Designing a minibinder against a tail assembly chaperone

A phenylalanine on one of its helices marks the site of interest on this tail assembly chaperone, with a glutamate next door and a tryptophan in a nearby loop. The binder is a helical protein of 87 residues.

Target sequence: MAARKTANPIAAEALSLNIAFVFEGREYSAPPTSEWSIDALEAFENGRILAMLRLILSDEDFSAFRSRHNKVAELNAFITAMQKAQGIAGN

Starting binder: SEEEEAFEIILAMLQFMYNALKQQAENNGGNVDKEVVRILIKVAKRQIKEAEEEAEELDDDDEEEIEEFRELIADLEELIRKLEELA

Predicted starting complex, target first:
């Protein structure tokens, strides 16, 4: 089930909406970081970045990413795009 | 190298989470979750140690790759300082 989403990260945080972003021509969305599960944090603590993303993204978005991108550099760029969408690239 | 890119991914995610915590504290006037801060610092310190070990294994002729690890370590150290300010 698709979650409600917005491109405005301040509004998304206040309303607990997913934050939309475009990566390589496809729209993805992720919840604000305050809504990430403890399981996702544990995956990150254990260095399992793809497992963390699977817990953050919808099944549809994760499958779309994995089917279109299989290089480590693409994963790095995806995380950067997600970070920028959440309004956190700057200090 | 693919190993440098793996470190960059973890750095990117650490920066992501730091800025989100900072924004929450600024927007809500609330405390940050100190357990999350502690975990991020733990991950960052582990990454520094692993990056130092990788750089030590490189041939002296690999100057570009050594510099890339040095820059990664500096970024991680700065991030730890910022995280400590939140705690």
């Amino acid at each position: 089930m698709a979650a409600r989403k917005t491109a405005n990260p301040i509004a998304a945080e206040a309303l607990s909406l997913n934050i939309a972003f475009v990566f390589e021509g496809r729209e993805y969305s992720a919840p604000p970081t305050s809504e990430w599960s403890i399981d996702a944090l544990e995956a990150f603590e254990n260095g399992r970045i793809l497992a963390m993303l699977r817990l953050i993204l919808s099944d549809e978005d994760f499958s779309a990413f994995r089917s279109r991108h299989n290089k480590v550099a693409e994963l790095n760029a995806f995380i950067t795009a997600m970070q920028k969408a959440q309004g956190i690239a700057g200090n | 190298s693919e190993e440098e890119e793996a470190f960059e991914i973890i750095l990117a995610m650490l920066q992501f989470m730091y800025n989100a915590l900072k924004q929450q504290a600024e927007n809500n006037g609330g405390n940050v979750d100190k357990e999350v801060v502690r975990i991020l610092i733990k991950v960052a310190k582990r990454q520094i140690k692993e990056a130092e070990e990788e750089a030590e294994e490189l041939d002296d002729d690999d100057e570009e790759e050594i510099e890339e690890f040095r820059e990664l370590i500096a970024d991680l150290e700065e991030l730890i300082r910022k995280l400590e300010e939140l705690a």

Every structure and outcome here comes from computer prediction, with no assay behind it. Each mutant is compared with the parent sequence, meaning the best design so far, which at first is the starting binder. Swaps are always in the binder.

1. What does p.Asn19Phe do in the binder's first helix? Asn19 rests against target Ile88 and hydrogen-bonds to its backbone. The mutant ranks worse, and no reliable pose emerges. Phenylalanine cannot make that bond, and its ring may be too bulky here.

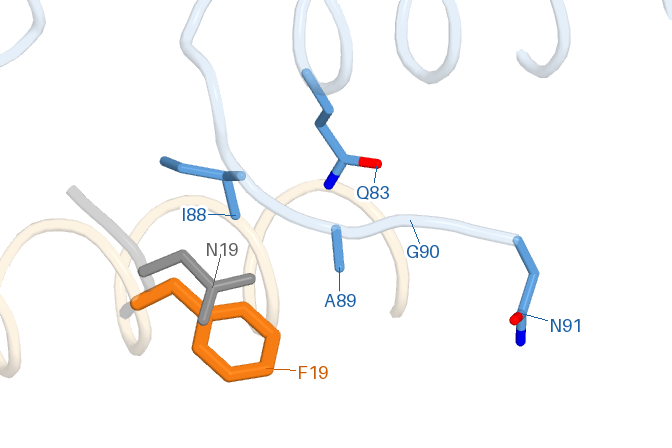
The p.Asn19Phe swap near target Gln83, Ile88 and Gly90, with the old side chain gray, the new one orange and target residues blue. Each close-up shows one of several predicted models, with close polar atoms joined by dashes; the text counts only contacts that most of the models share.

2. How do p.Leu14Gln and p.Phe16Leu fare together? In the first helix, Leu14 touches target Phe44, while Phe16 lies among target Thr33, Trp36, Met82, Gln83, Gln86 and Ile88. Predicted affinity decreases, and the binder's placement becomes uncertain. Both swaps give up nonpolar surface, so either could be responsible.

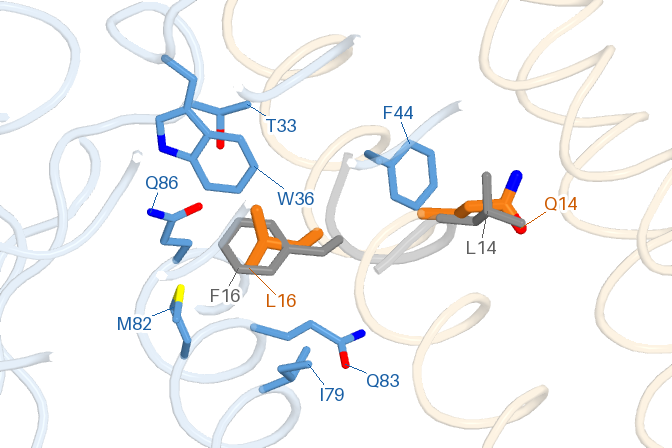
The p.Leu14Gln and p.Phe16Leu swaps with target Trp36, Phe44 and Met82.

3. What follows from p.Leu14Glu, p.Gln15Asp, p.Phe16Lys and p.Ala20Val? Besides the Leu14 and Phe16 contacts just described, binder Gln15 grazes target Gln83 and binder Ala20 sits against target Thr33. This mutant comes out behind in the prediction, without a trustworthy pose. Burying charges in place of hydrophobic side chains is probably costly, though no swap is tested alone.

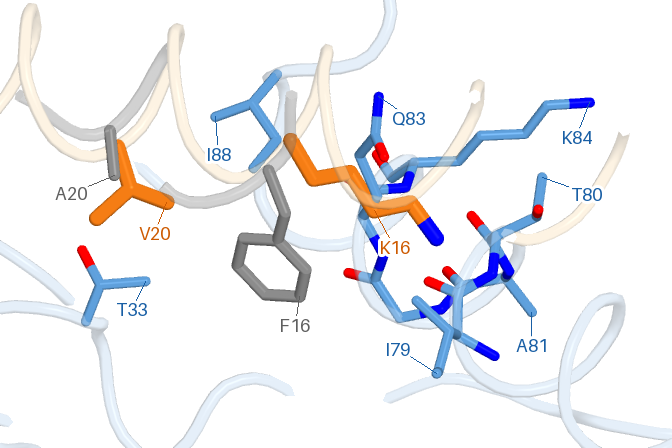
The p.Phe16Lys and p.Ala20Val swaps, laid onto the parent's pose, near target Thr33, Met82 and Ile88.

4. What about p.Lys22Gln, farther along the first helix? Lys22 only brushes Asn91, the target's last residue. The mutant is expected to be a weaker binder and has no settled position. The swap removes a positive charge, but so faint a contact does not explain the result.

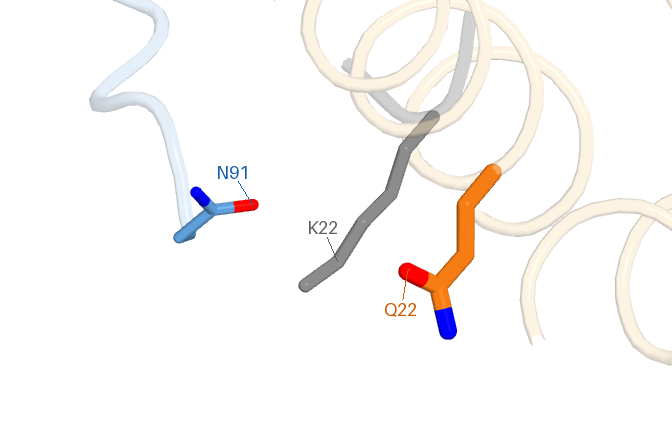
The p.Lys22Gln swap beside target Asn91.

5. How does the start of that helix respond to p.Glu5Ile? Glu5 lies against target Val72 and Ala73. The modelled interaction gets weaker, and the pose is left in doubt. Although those neighbors are nonpolar, this edge of the interface may be exposed enough to favor a charged side chain.

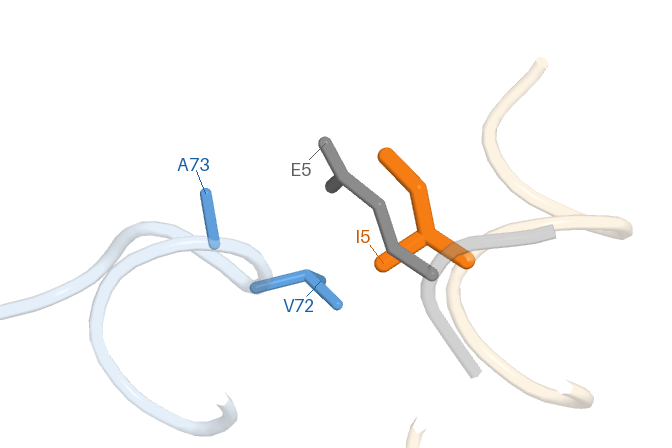
The p.Glu5Ile swap with target Val72 and Ala73.

6. What happens mid-helix with p.Ala12Ile and p.Met13Ser? Ala12 skims target Asn76, Ile79 and Gln83, and Met13 reaches into a hydrophobic patch of target Trp36, Phe44, Met52 and Ile79. The pair ranks worse and yields no dependable complex. Serine may leave the patch unfilled, isoleucine may crowd the facing helix, or both.

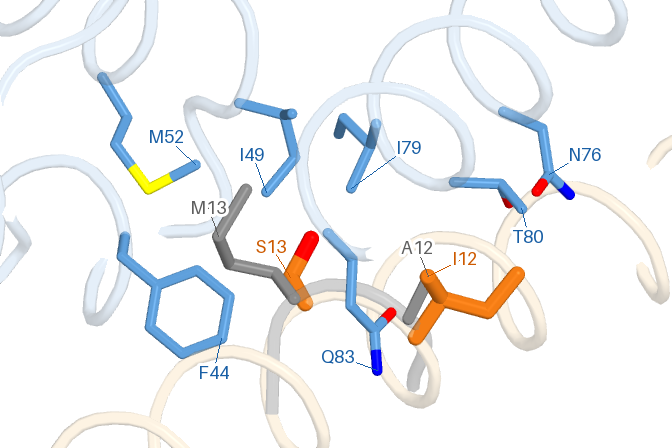
The p.Ala12Ile and p.Met13Ser swaps among target Phe44, Met52, Asn76 and Ile79.

7. Where do p.Ala6Arg, p.Met13Tyr, p.Phe16Met and p.Ile39Thr lead? Binder Ala6 is just within reach of target Val72, Met13 and Phe16 cover the target surface around Trp36, and Ile39, in the second helix, meets target Leu41 and Glu45. Predicted affinity falls, with no clear docking arrangement. Reshaping two central side chains may spoil the fit, but the other swaps could contribute.

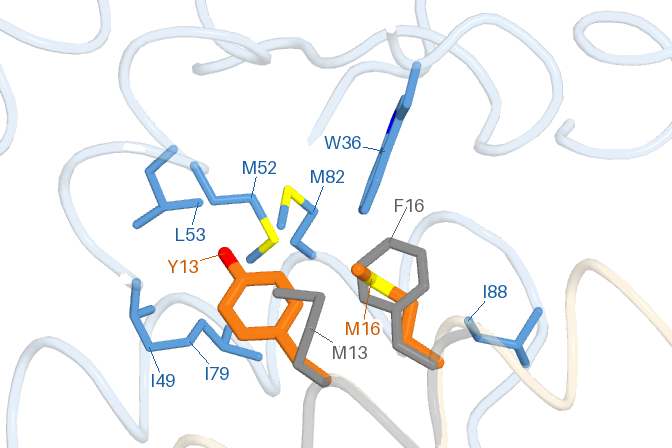
The p.Met13Tyr and p.Phe16Met swaps, laid onto the parent's pose, near target Trp36, Met52 and Met82.

8. What comes of p.Phe16His with p.Ile39Arg, p.Leu40Ile and p.Lys42Ala in the second helix? Binder Phe16 and Ile39 sit as before, Leu40 leans on target Phe44, and Lys42 forms a salt bridge with target Glu45. The mutant comes out behind, and the model cannot place it with confidence. A more polar ring and the removal of that lysine are both plausible causes.

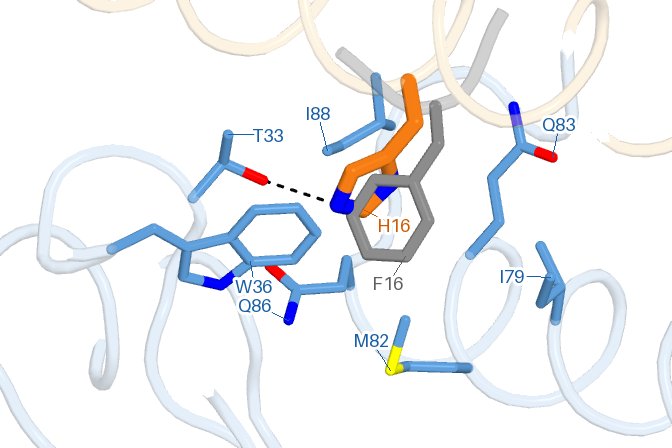
The p.Phe16His swap with target Trp36, Met82 and Gln86.

9. How does p.Val43Lys play out? Val43, in the second helix, touches both the ring of target Phe44 and the acidic target Glu45. The modelled interaction weakens, leaving no firm pose. Lysine could in principle pair with the glutamate, but a compact nonpolar group against the ring seems to matter more.

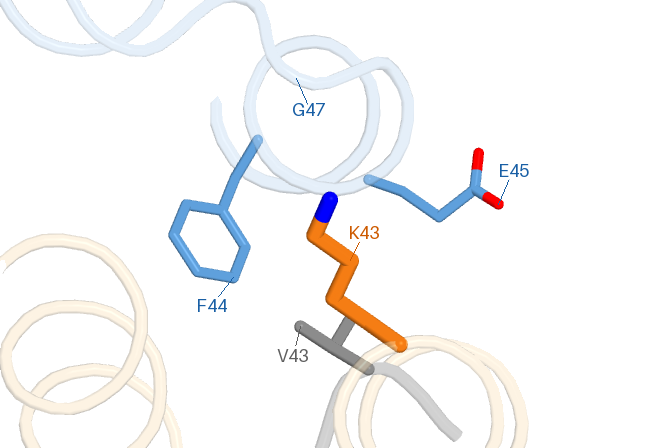
The p.Val43Lys swap beside target Phe44 and Glu45.

10. And the opposite charge, p.Val43Glu, together with p.Arg46Tyr? Binder Val43 has the same neighbors, and Arg46 hydrogen-bonds to the backbone of target Glu45. The mutant ranks worse, its position unresolved. One acid beside another may be unfavorable, and the arginine's bond is given up as well.

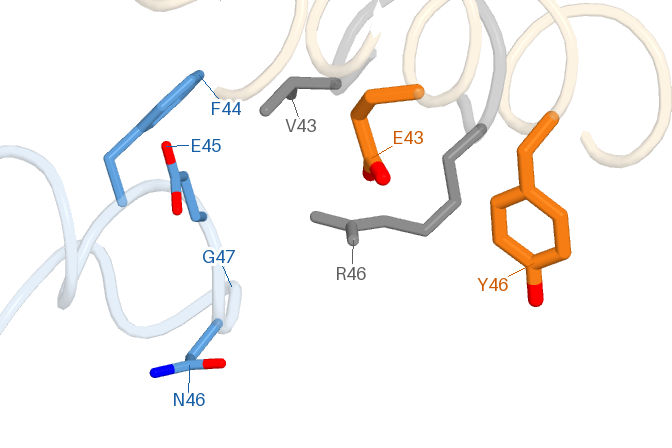
The p.Val43Glu and p.Arg46Tyr swaps near target Phe44, Glu45 and Gly47.

11. What do p.Ile9Met and p.Ile39Leu bring? Binder Ile9 nestles against target Ile49, Leu75 and Asn76, and Ile39 against target Leu41 and Glu45. Weaker binding is expected, and no convincing pose appears. Both positions stay hydrophobic, which suggests that shape matters at one or both.

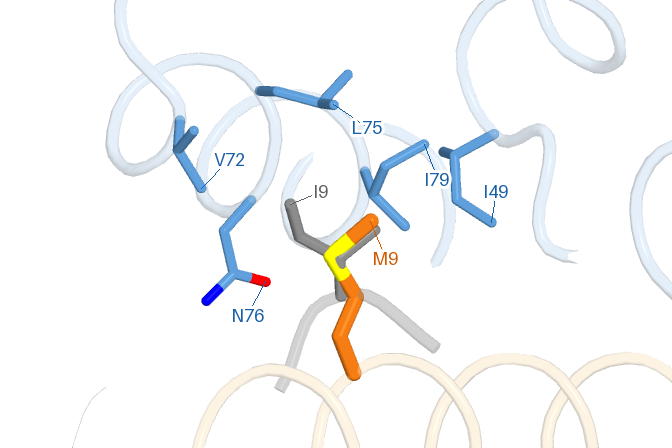
The p.Ile9Met swap among target Ile49, Leu75 and Asn76.

12. What is the effect of p.Glu5Asp? Binder Glu5 still lies on target Val72 and Ala73. Predicted affinity increases, and this mutant becomes the parent sequence. Asp5 retains the Val72 contact. Elsewhere, the binder's Phe16 backbone bonds to target Gln83 and its Gln23 to the target Gly87 backbone, while Met13 leaves target Trp36 and Asn19 loses its bond to target Ile88. A shorter acid may let the helix settle differently while keeping the charge that isoleucine lacked.

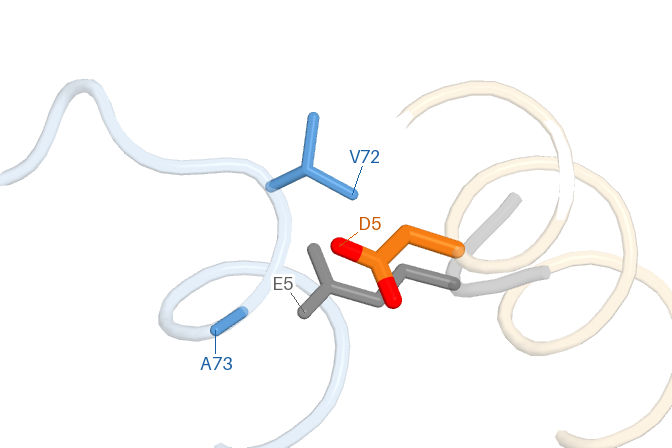
The p.Glu5Asp swap with target Val72 and Ala73.

13. What does p.Ala6Val change next door? In this parent, binder Ala6 has no consistent contact with the target. The mutant comes out behind in the prediction and lacks a reliable pose. Contacts offer no explanation, though valine is generally less suited to helices than alanine.

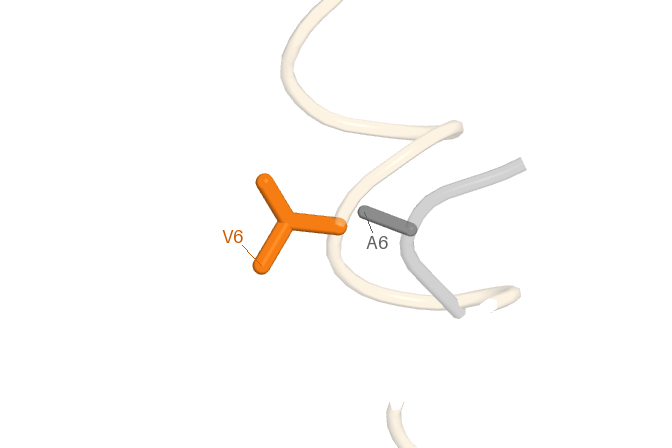
The p.Ala6Val swap, with no target residue close enough to draw.

14. How does p.Ala20Gly compare? The methyl group of binder Ala20 presses on target Thr33. The mutant ranks far better and takes over as the parent sequence. Gly20 only grazes target Thr33 and Gln86. Binder Asp5 and Glu8 gain hydrogen bonds to target Asn76, and Met13 returns to target Trp36. Meanwhile, binder Ile9 loses target Val72, and Phe16 loses target Thr33 and its bond to Gln83. Removing the methyl probably gives the helix room to reseat, consistent with the larger valine appearing in a lower-ranked mutant.

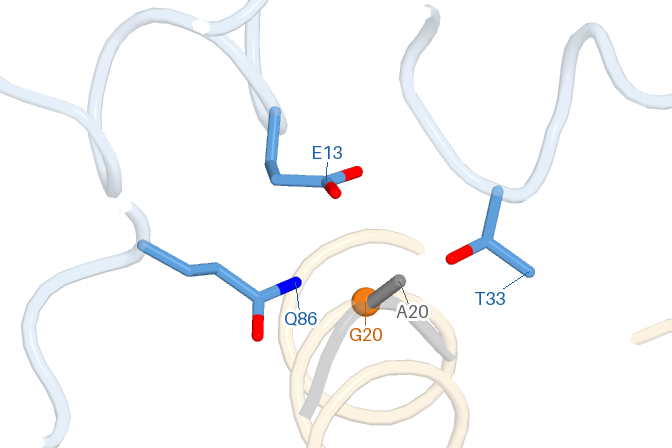
The p.Ala20Gly swap near target Thr33 and Gln86, with the old binder laid onto the new pose.

15. What results from p.Glu8Gln and p.Ala12Gly? Binder Glu8 hydrogen-bonds to target Asn76, and Ala12 rests on target Ile79. The modelled interaction gets stronger, so both swaps are carried forward. Gln8 now barely reaches Asn76, and Gly12 only skims target Ile79 and Gln83. Lighter contacts do not explain a gain. Less crowding at position 12 might, but the two swaps cannot be separated.

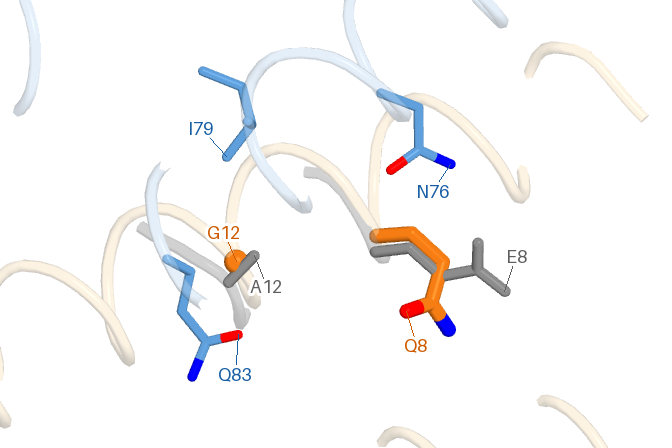
The p.Glu8Gln and p.Ala12Gly swaps facing target Asn76, Ile79 and Gln83.

16. What difference does p.Leu14Met make? Binder Leu14 lies against target Phe44. The mutant ranks worse, and the parent stays. Met14 still meets the ring, but binder Phe16 loses a contact it had with target Ile19. Leucine's branched, less flexible side chain may hold the packing more steadily.

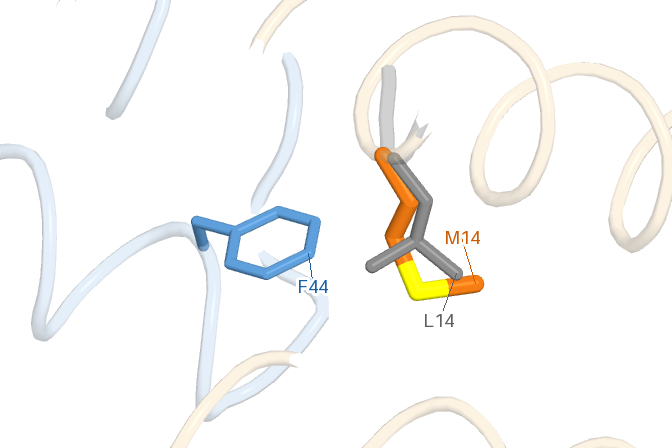
The p.Leu14Met swap against target Phe44.

17. How do p.Met13Ile and p.Gln23Lys perform? Binder Met13 now contacts target Trp36, Phe44, Met52, Ile79 and Met82, while Gln23 brushes target Gln86. This mutant is expected to be a stronger binder and becomes the parent sequence. Ile13 keeps Phe44, Met52 and Ile79, trading Trp36 and Met82 for target Ile49, and Lys23 reaches target Gly90. Isoleucine may suit this greasy patch in a way that serine and tyrosine would not, though the lysine could account for the gain.

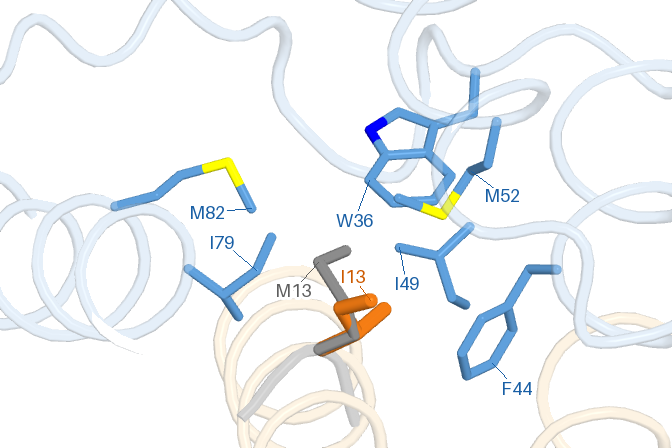
The p.Met13Ile swap among target Trp36, Phe44, Ile49, Met52 and Ile79.

18. What happens with p.Asn19Ser, p.Leu40Ala, p.Glu57Asn and p.Glu63Lys? Binder Asn19 touches target Gln86, and Leu40 touches target Phe44. Glu57 and Glu63, in the second and third helices, have no lasting target contact. The mutant comes out ahead in the prediction, and all four swaps are kept. Ser19 stays on Gln86, while Ala40, Asn57 and Lys63 make no regular contact. Binder Arg38 gains a salt bridge to target Glu45, as Leu21 leaves target Thr33 and Val43 leaves Glu45. The new bridge or the reduced negative charge may help, but no swap can be singled out.

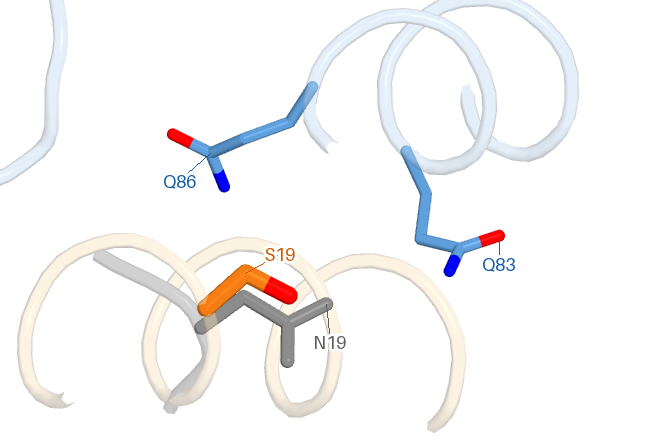
The p.Asn19Ser swap near target Gln83 and Gln86.

That mutant is the best design overall. It ranks far better than the start and has a confidently predicted interface. It carries p.Glu5Asp, p.Glu8Gln, p.Ala12Gly, p.Met13Ile, p.Asn19Ser, p.Ala20Gly, p.Gln23Lys, p.Leu40Ala, p.Glu57Asn and p.Glu63Lys.

Final binder: SEEEDAFQIILGILQFMYSGLKKQAENNGGNVDKEVVRIAIKVAKRQIKEAEEEAENLDDDDKEEIEEFRELIADLEELIRKLEELA

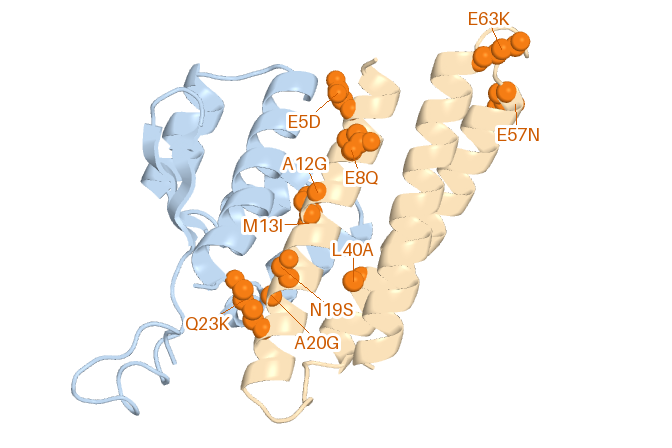
The final complex, with the target pale blue, the binder pale orange and side chains that differ from the start as orange spheres.

The predictions favor a hydrophobic face on the binder's first helix. Binder Ile9, Ile10, Ile13, Leu14 and Met17 together cover target Trp36, Phe44, Ile49, Met52, Leu75 and Ile79, with Val43 joining from the second helix. Binder Phe16 lies against target Ile19, Trp36 and Met82. Every mutant that replaces it ranks worse, although each carries other swaps too.

Around that face, the predictions favor small residues: glycine at binder position 20 most clearly and, on evidence from combined swaps, glycine at 12 and serine at 19. At the edges, binder Asp5 hydrogen-bonds to target Asn76, Lys23 bonds to the target Gln86 backbone, and the basic Arg38, Lys42 and Arg46 gather around target Glu45. The changes they disfavor are added bulk at binder positions 6, 12, 19 and 20, isoleucine at 5, glutamine in place of Lys22, methionine at 14, and polar or charged side chains at 13, 14, 16 and 43.